# Reading a nanobody interface, substitution by substitution

Burying nonpolar surface favours binding, but burying a charged or polar group without a partner costs energy. The site studied here, on a J domain-containing protein from Hymenobacter, poses both problems: its helices and loops place arginines beside leucines, alanines and aromatic rings.

Target sequence: MKEPPLQSYRARYAAFLLRWAQFSPALPKYYAALAQDRLRQKGHYGITDQQLYSLKNDGNMPDNPAIVDVLEELAKQYHPDKIRSEKDARKFLRTWEPRPGRKVQAALQAAA

Starting nanobody: EVQLVESGGGLVQAGGSLRLSCVASGINVDDYVMAWYRQPPGNERDWVATIMFSITYYADSVKGRFTVSRDNAKNTLYLQMNSLEPEDTATYYCWDETNGIWGQGTLVTVSS

This is the structural model for those sequences.
Amino acid sequence: MKEPPLQSYRARYAAFLLRWAQFSPALPKYYAALAQDRLRQKGHYGITDQQLYSLKNDGNMPDNPAIVDVLEELAKQYHPDKIRSEKDARKFLRTWEPRPGRKVQAALQAAA
Amino acid sequence: EVQLVESGGGLVQAGGSLRLSCVASGINVDDYVMAWYRQPPGNERDWVATIMFSITYYADSVKGRFTVSRDNAKNTLYLQMNSLEPEDTATYYCWDETNGIWGQGTLVTVSS
């Protein structure tokens, strides 16, 4: 019996959502400006505020994983007490539906 | 040890309905990306449907006719198949994306 790939795009998106659901409530008010500064310090340019807003507000997974890493760092720095446990994040995701952009939606719909 | 056991397959006339079940042990179906695949006789295994958290996805060939769902109390993944066509004839498999585990399959035969 032939197995499908272990890390399909859907599996990667689910892993992203679980991570996002843990840190997102802990992001500081001005997270976009703070993230831009850290992304530039790490050599990542050309990220828009709209990309950061869509990740935080709509669960829109970015192509560049450094974006998620930086946001998670900010959450841990500013409001570590608001980070959800994995159990609470899973509970939240059972009732909340993300609204990712068309690129992510298309990839989630494609087989593989 | 993770195990997935499908049931509910059988012979049905075109236009009919069947509900397939996949009972899981060793995991909670709610916590993972779960999917249904099917293998028509003499053909490759094709993706049918995926469920992750509150989100479902379907292959174009089954959209509007099939519904994937799960029952947390019974640790069971379901596939409700309506308006069945002869082209739906296949062995249907439950898939746990995280652990890479297939069920044994359950045969669905749709007659004209």

All structures and outcomes here come from computation, not experiment. Numbering runs sequentially along each chain, without an antibody numbering scheme. Each step alters the parent, the best binder so far.

## Step 1: V33G

Q: What happens to binding if we go with V33G?

A: It is predicted to weaken. The binder's Val33, in CDR1, lightly touches target Arg10, Ala11 and Ala14. With glycine, no reliable pose emerges. Valine may support the loop more than its marginal contacts suggest. The parent stays.

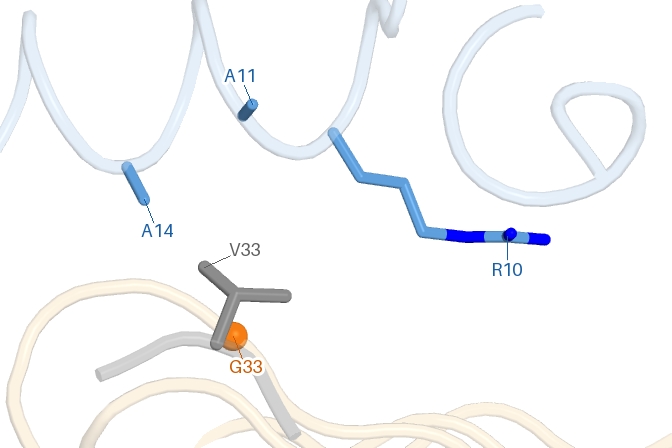
V33G beside target Arg10, Ala11 and Ala14, with the old side chain gray, the new one orange and target residues blue. Here and below, any dashes link polar atoms that lie close in one sampled model; the text counts only contacts that most of the models share.

## Step 2: D30F and T50L

Q: Is complex formation favoured or disfavoured by D30F with T50L?

A: Disfavoured, by prediction. In CDR1, Phe30 still lies against target Arg94 but cannot form aspartate's salt bridge. In CDR2, Leu50 meets target Arg10 as threonine does. The binder's Tyr58 also loses its backbone hydrogen bond to target Gln109. The missing charge pair is a plausible cause, though untested alone. Neither substitution is kept.

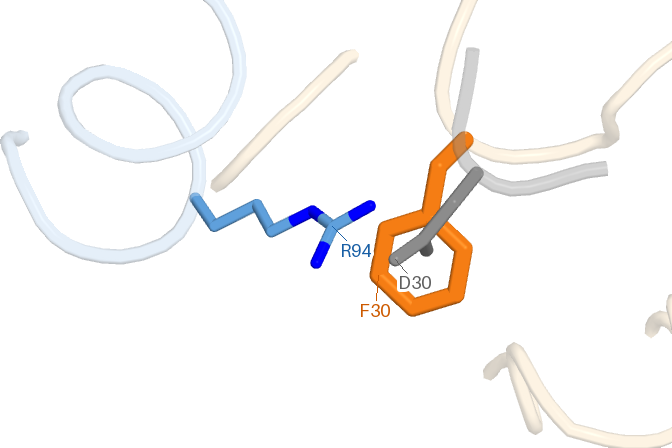
D30F beside target Arg94.

## Step 3: G100S

Q: Is G100S worth making?

A: Not for binding; no real change is expected. Gly100, in CDR3, has no lasting target contact, and serine only grazes target Pro5. The binder's Tyr57 picks up target Arg10, without evident benefit. The parent stays.

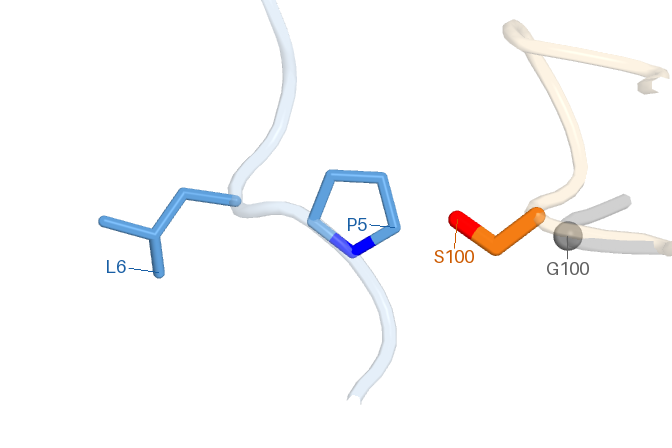
G100S beside target Pro5 and Leu6.

## Step 4: F53H

Q: Would the F53H variant lose grip on the target?

A: Yes, its predicted grip loosens sharply. Phe53, in CDR2, rests on target Ala14, Leu17 and Leu93, a nonpolar patch spanning two helices. Histidine gives no dependable pose, perhaps because its smaller, polar ring suits that patch poorly. Phe53 stays.

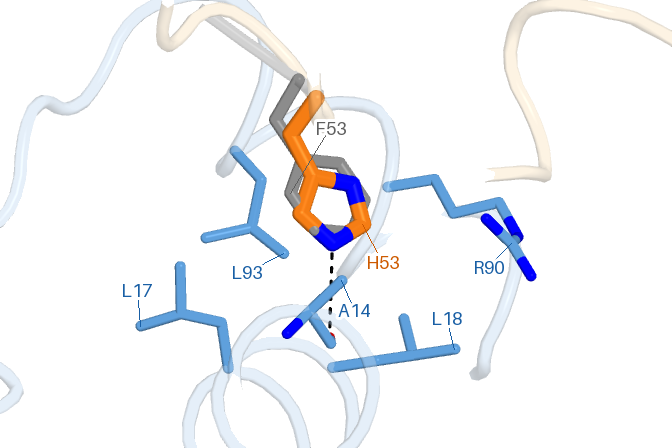
F53H among target Ala14, Leu17, Leu18, Arg90 and Leu93.

## Step 5: F53W and S54W

Q: What happens to binding with F53W and S54W?

A: Predicted binding gets weaker. Trp53 keeps target Ala14 and Leu93 but trades Leu17 for Arg94. Trp54 also leans on Arg94, giving up serine's hydrogen bond to the target's Trp96 backbone. Contact with target Arg10 passes from the binder's Met52 to its Tyr57. Two bulky rings may be too much here, and both are dropped.

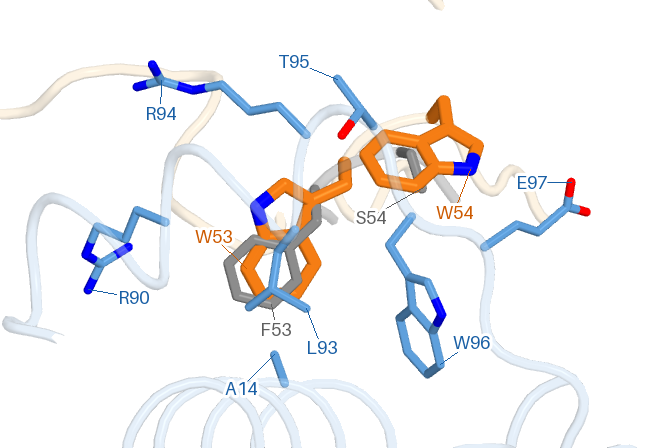
F53W and S54W near target Ala14, Leu93, Arg94 and Trp96.

## Step 6: F53G

Q: Does F53G favour or disfavour complex formation?

A: It strongly disfavours the modelled complex. Glycine removes the ring covering target Ala14, Leu17 and Leu93, and the binder cannot be placed with confidence. This suggests that the ring anchors the interface. The parent stays.

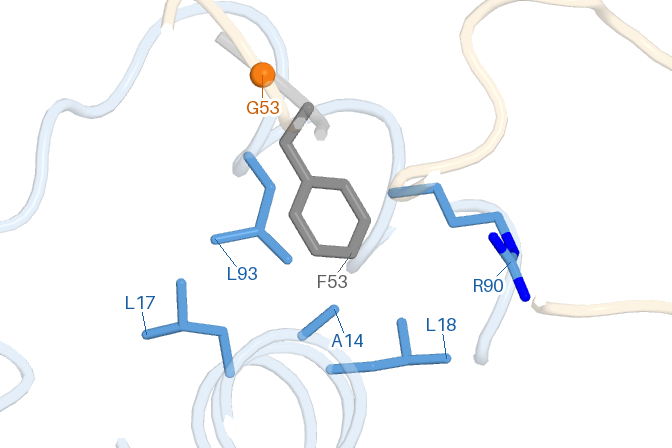
F53G among target Ala14, Leu17, Leu18, Arg90 and Leu93.

## Step 7: M52F and Y57F

Q: Are M52F and Y57F, both in CDR2, worth making?

A: Probably, yes; a gain in binding is predicted. Phe52 keeps methionine's contacts with target Tyr13 and Ala14 but leaves Arg10. Phe57, like tyrosine, rests on target Leu108. The binder's Ser54 gains a backbone-to-backbone hydrogen bond with target Leu93, and its Asp31 switches salt bridges from target Arg94 to Arg90.

A rigid ring at 52 may seat the loop better, and losing the hydroxyl at 57 may ease burial, but their shares are unknown. This becomes the parent.

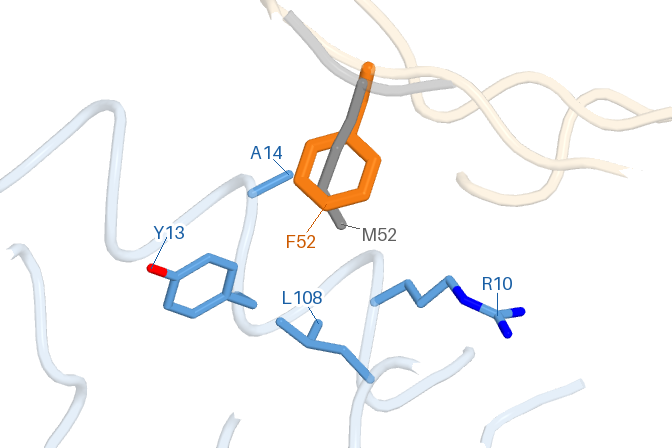
M52F beside target Arg10, Tyr13, Ala14 and Leu108.

## Step 8: I55L

Q: Would the I55L variant lose grip?

A: No, its grip is expected to tighten. Ile55, in CDR2, rests on target Pro98; leucine keeps that contact and also reaches target Tyr13. The two side chains are isomers, so leucine's branching farther from the backbone probably supplies the reach. The binder's Asp30 also regains packing against target Arg94. Leu55 is carried forward.

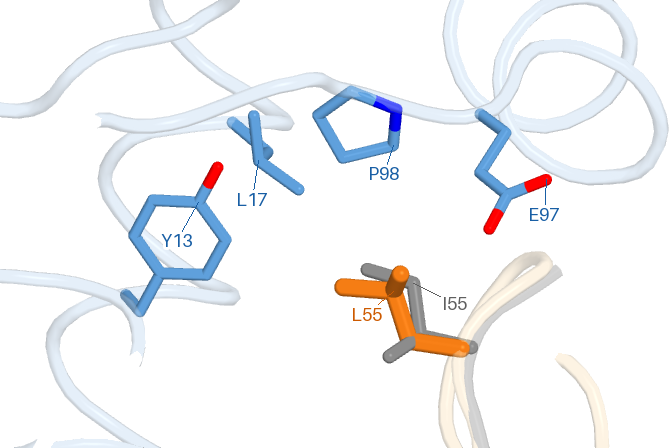
I55L beside target Tyr13, Leu17, Glu97 and Pro98.

## Step 9: F52L and F57A

Q: What happens to binding if we choose F52L and F57A?

A: It is predicted to fall steeply. In the current parent, both rings also reach target Arg10. Leu52 keeps Arg10, Tyr13 and Ala14, but Ala57 leaves Arg10 and only brushes target Leu108 and Gln109.

The binder loses the Ser54 bond to target Leu93, the Leu55 contact with target Tyr13 and the Tyr58 bond to target Gln109. A new salt bridge from its CDR3 Glu97 to target Arg10 evidently fails to compensate. Both rings stay.

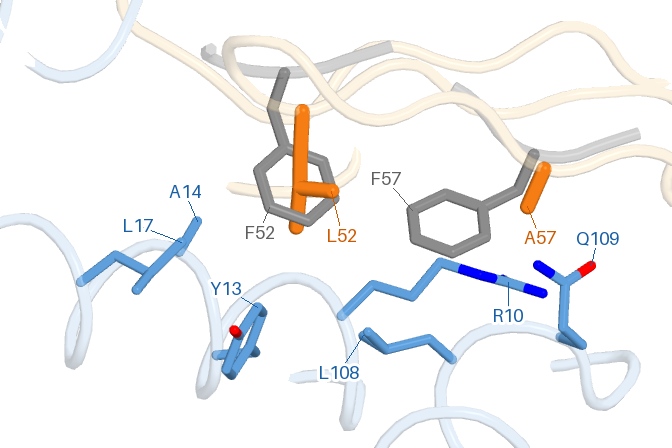
F52L and F57A near target Arg10, Tyr13, Ala14, Leu108 and Gln109.

## Step 10: N28T, F52L and F57Y

Q: Is complex formation favoured by N28T, F52L and F57Y together?

A: No, it is predicted to be disfavoured. Position 28, in CDR1, makes no stable contact either way. Leu52 keeps its target partners, while Tyr57 holds target Leu108 but loses Arg10. Again the binder's Ser54 loses target Leu93 and its Leu55 loses target Tyr13, hinting that Phe52 positions its neighbours. The smaller drop than in step 9 suggests that a ring at 57 helps. The parent stays.

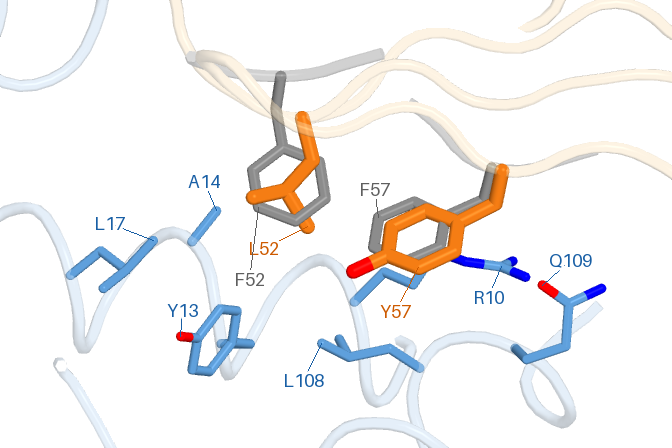
F52L and F57Y near target Arg10, Tyr13, Ala14 and Leu108.

## Step 11: N28T, Y32N and T98I

Q: Are N28T, Y32N and T98I worth making?

A: Probably, yes; stronger binding is predicted. CDR1 positions 28 and 32 have no persistent target contact before or after. In CDR3, Ile98 just touches target Ala11, where threonine has no steady partner, and the binder's Phe52 lets go of target Arg10. These contacts do not explain the gain, and no substitution can be singled out. All three enter the parent.

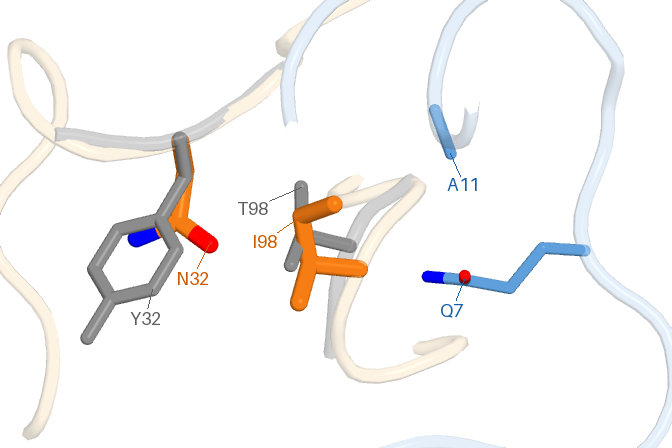
T98I and Y32N, with target Gln7 and Ala11.

## Step 12: F53L

Q: If the F53L variant were made, would it lose grip?

A: Yes, a much looser grip is predicted. Leucine retains target Leu93 but loses Ala14 and Leu17. The backbone hydrogen bonds from the binder's Asp31 and Tyr58, to target Arg90 and Gln109 respectively, also disappear. Being nonpolar seems insufficient: the side chain must span both helices. Phe53 stays.

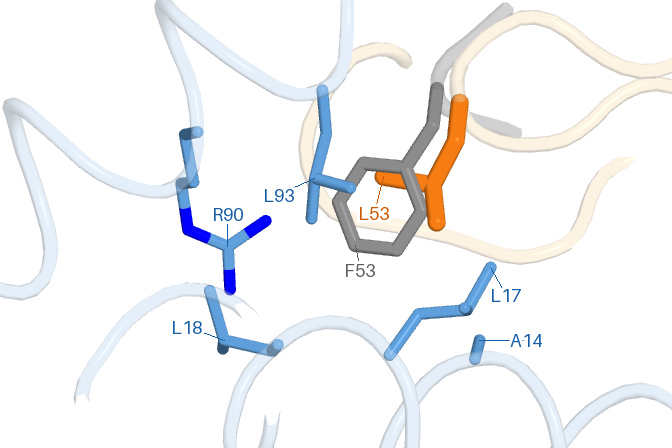
F53L among target Ala14, Leu17, Leu18, Arg90 and Leu93.

## Step 13: D31E, L55V and I98D

Q: What happens to binding with D31E, L55V and I98D?

A: Predicted binding gets much weaker. The parent's Asp31 forms salt bridges with target Arg90 and Arg94, and packs and hydrogen-bonds with Arg90. Glu31, equally charged but longer, only skims Arg90. The shorter Val55 keeps target Pro98 but misses Tyr13. Asp98 brushes target Pro5 and Ala11, neither of which can pair with its charge. Any of these could contribute, and none is kept.

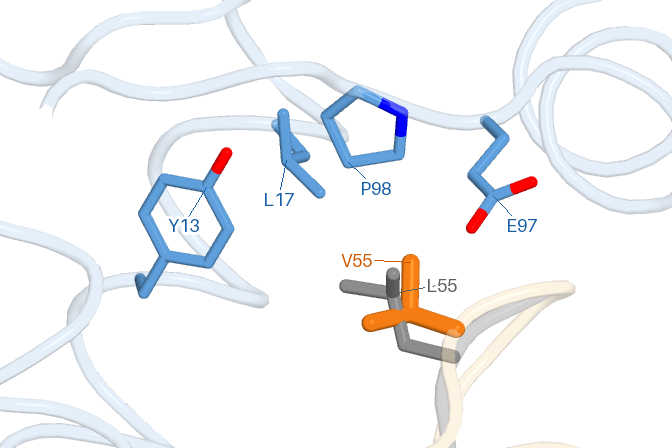
L55V beside target Tyr13, Leu17, Glu97 and Pro98.

## Step 14: S54V and F57W

Q: Do S54V and F57W favour or disfavour the complex?

A: They are predicted to disfavour it heavily. Val54 lies against target Thr95 and Glu97, forfeiting serine's hydrogen bonds to the Leu93 and Trp96 backbone. Trp57 keeps target Arg10 and Leu108.

The binder seems to shift: its Phe52 leaves target Tyr13, and its Phe53 trades target Ala14 and Leu17 for Arg90. Framework Glu44 gains a salt bridge to target Lys2, and framework Arg45 meets target Met1, apparently poor compensation. The parent stays.

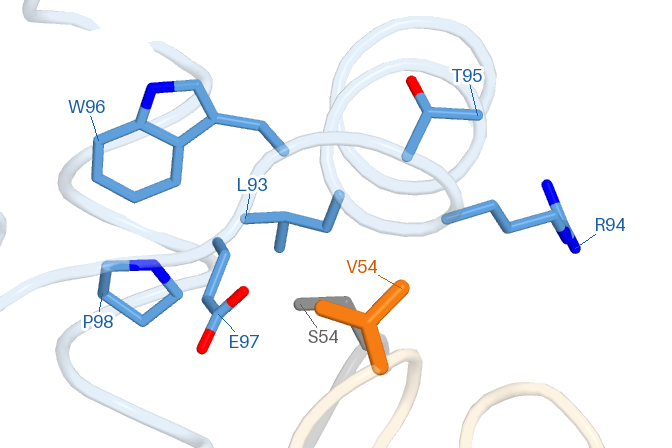
S54V beside target Leu93, Thr95, Trp96 and Glu97.

## Step 15: D30Y and F52V

Q: Are D30Y and F52V worth making?

A: Probably not; binding is predicted to fall sharply. Tyr30 still lies along target Arg94 but exchanges the salt bridge for a hydrogen bond to its backbone. Val52 loses target Tyr13 and scarcely reaches Ala14. The binder's Ser54 loses its bond to target Leu93, as with leucine at 52. Lost charge and lost bulk may both matter. Neither substitution is kept.

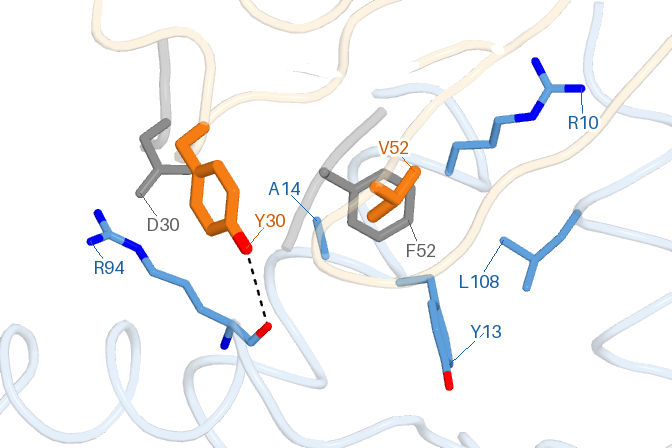
F52V and D30Y near target Tyr13, Ala14 and Arg94.

## Step 16: F53H

Q: Would F53H loosen the current parent's grip?

A: Yes, greatly, by prediction. As in step 4, replacing the phenyl ring on target Ala14, Leu17 and Leu93 leaves no trustworthy pose. The substitutions adopted since then do not appear to rescue a polar ring here. Phe53 stays.

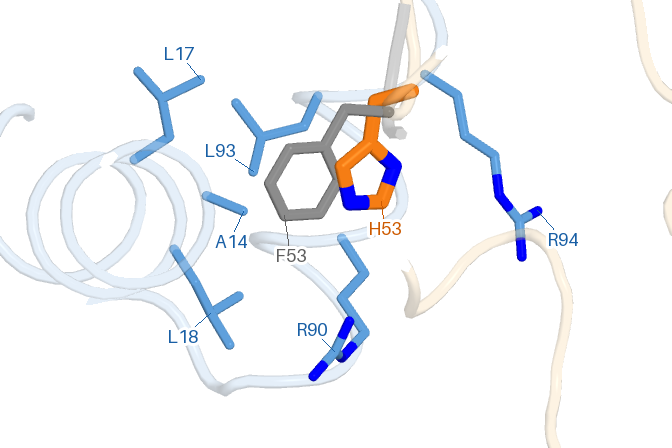
F53H among target Ala14, Leu17, Arg90, Leu93 and Arg94.

## Step 17: F52W, L55E and Y58T

Q: What happens to binding if we go with F52W, L55E and Y58T?

A: It is predicted to weaken greatly. In the parent, Phe52 covers target Tyr13 and Ala14, Leu55 meets target Tyr13 and Pro98, and the Tyr58 backbone bonds to target Gln109. The variant has no convincing pose, so its contacts cannot explain the loss. Crowding at 52 or a buried charge at 55 are possibilities. The parent stays.

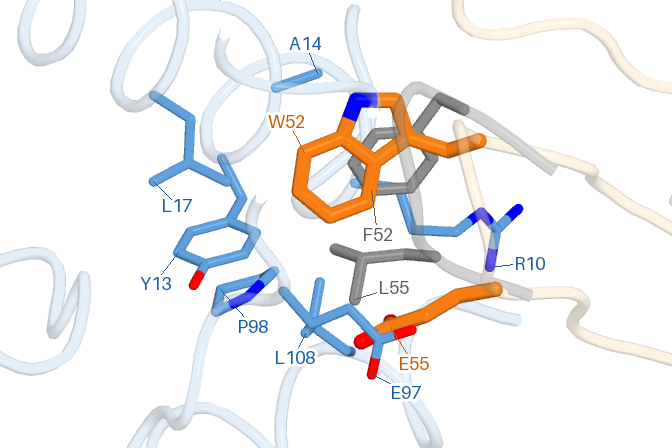
F52W and L55E near target Tyr13, Ala14, Leu17 and Pro98.

## What this target wants from a binder

The best design comes from step 11 and carries N28T, Y32N, M52F, I55L, Y57F and T98I. Its modelled interface is confident, and its predicted binding is far better than the starting nanobody's.

Final sequence: EVQLVESGGGLVQAGGSLRLSCVASGITVDDNVMAWYRQPPGNERDWVATIFFSLTFYADSVKGRFTVSRDNAKNTLYLQMNSLEPEDTATYYCWDEINGIWGQGTLVTVSS

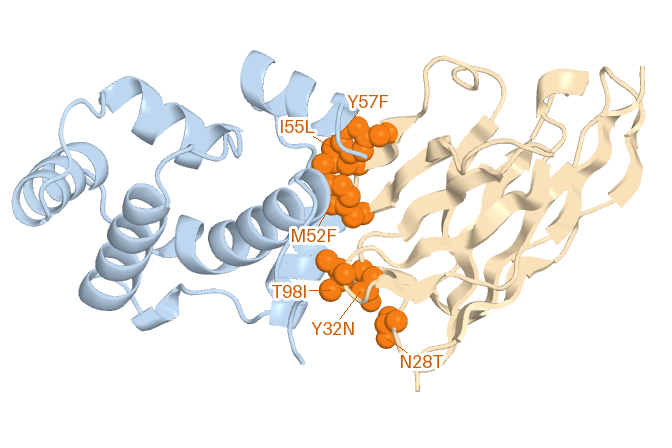
The whole final complex, with the target pale blue, the binder pale orange and side chains that differ from the start as orange spheres.

The predictions favour a closely fitted, largely nonpolar CDR2. The clearest preference is Phe53, spanning target Ala14, Leu17 and Leu93. Leu55 links target Tyr13 and Pro98, and does better than isoleucine. Tested only in combinations, Phe52 appears to suit target Tyr13 and Ala14, and Phe57 target Arg10 and Leu108.

Around this core, the favoured designs keep polar partners: Asp30 and Asp31 for target Arg94 and Arg90, and a small Ser54 for the target backbone at Leu93 and Trp96. The binder's Trp47 and Thr50 rest on target Arg10, while its Tyr58 backbone and Glu97 hydrogen-bond to target Gln109 and Ser8, respectively.

The predictions argue against glycine at 33 and against smaller or polar side chains at 53. Less directly, they discourage shrinking 52, 55 or 57, enlarging 54, and trading the CDR1 aspartates for other residues.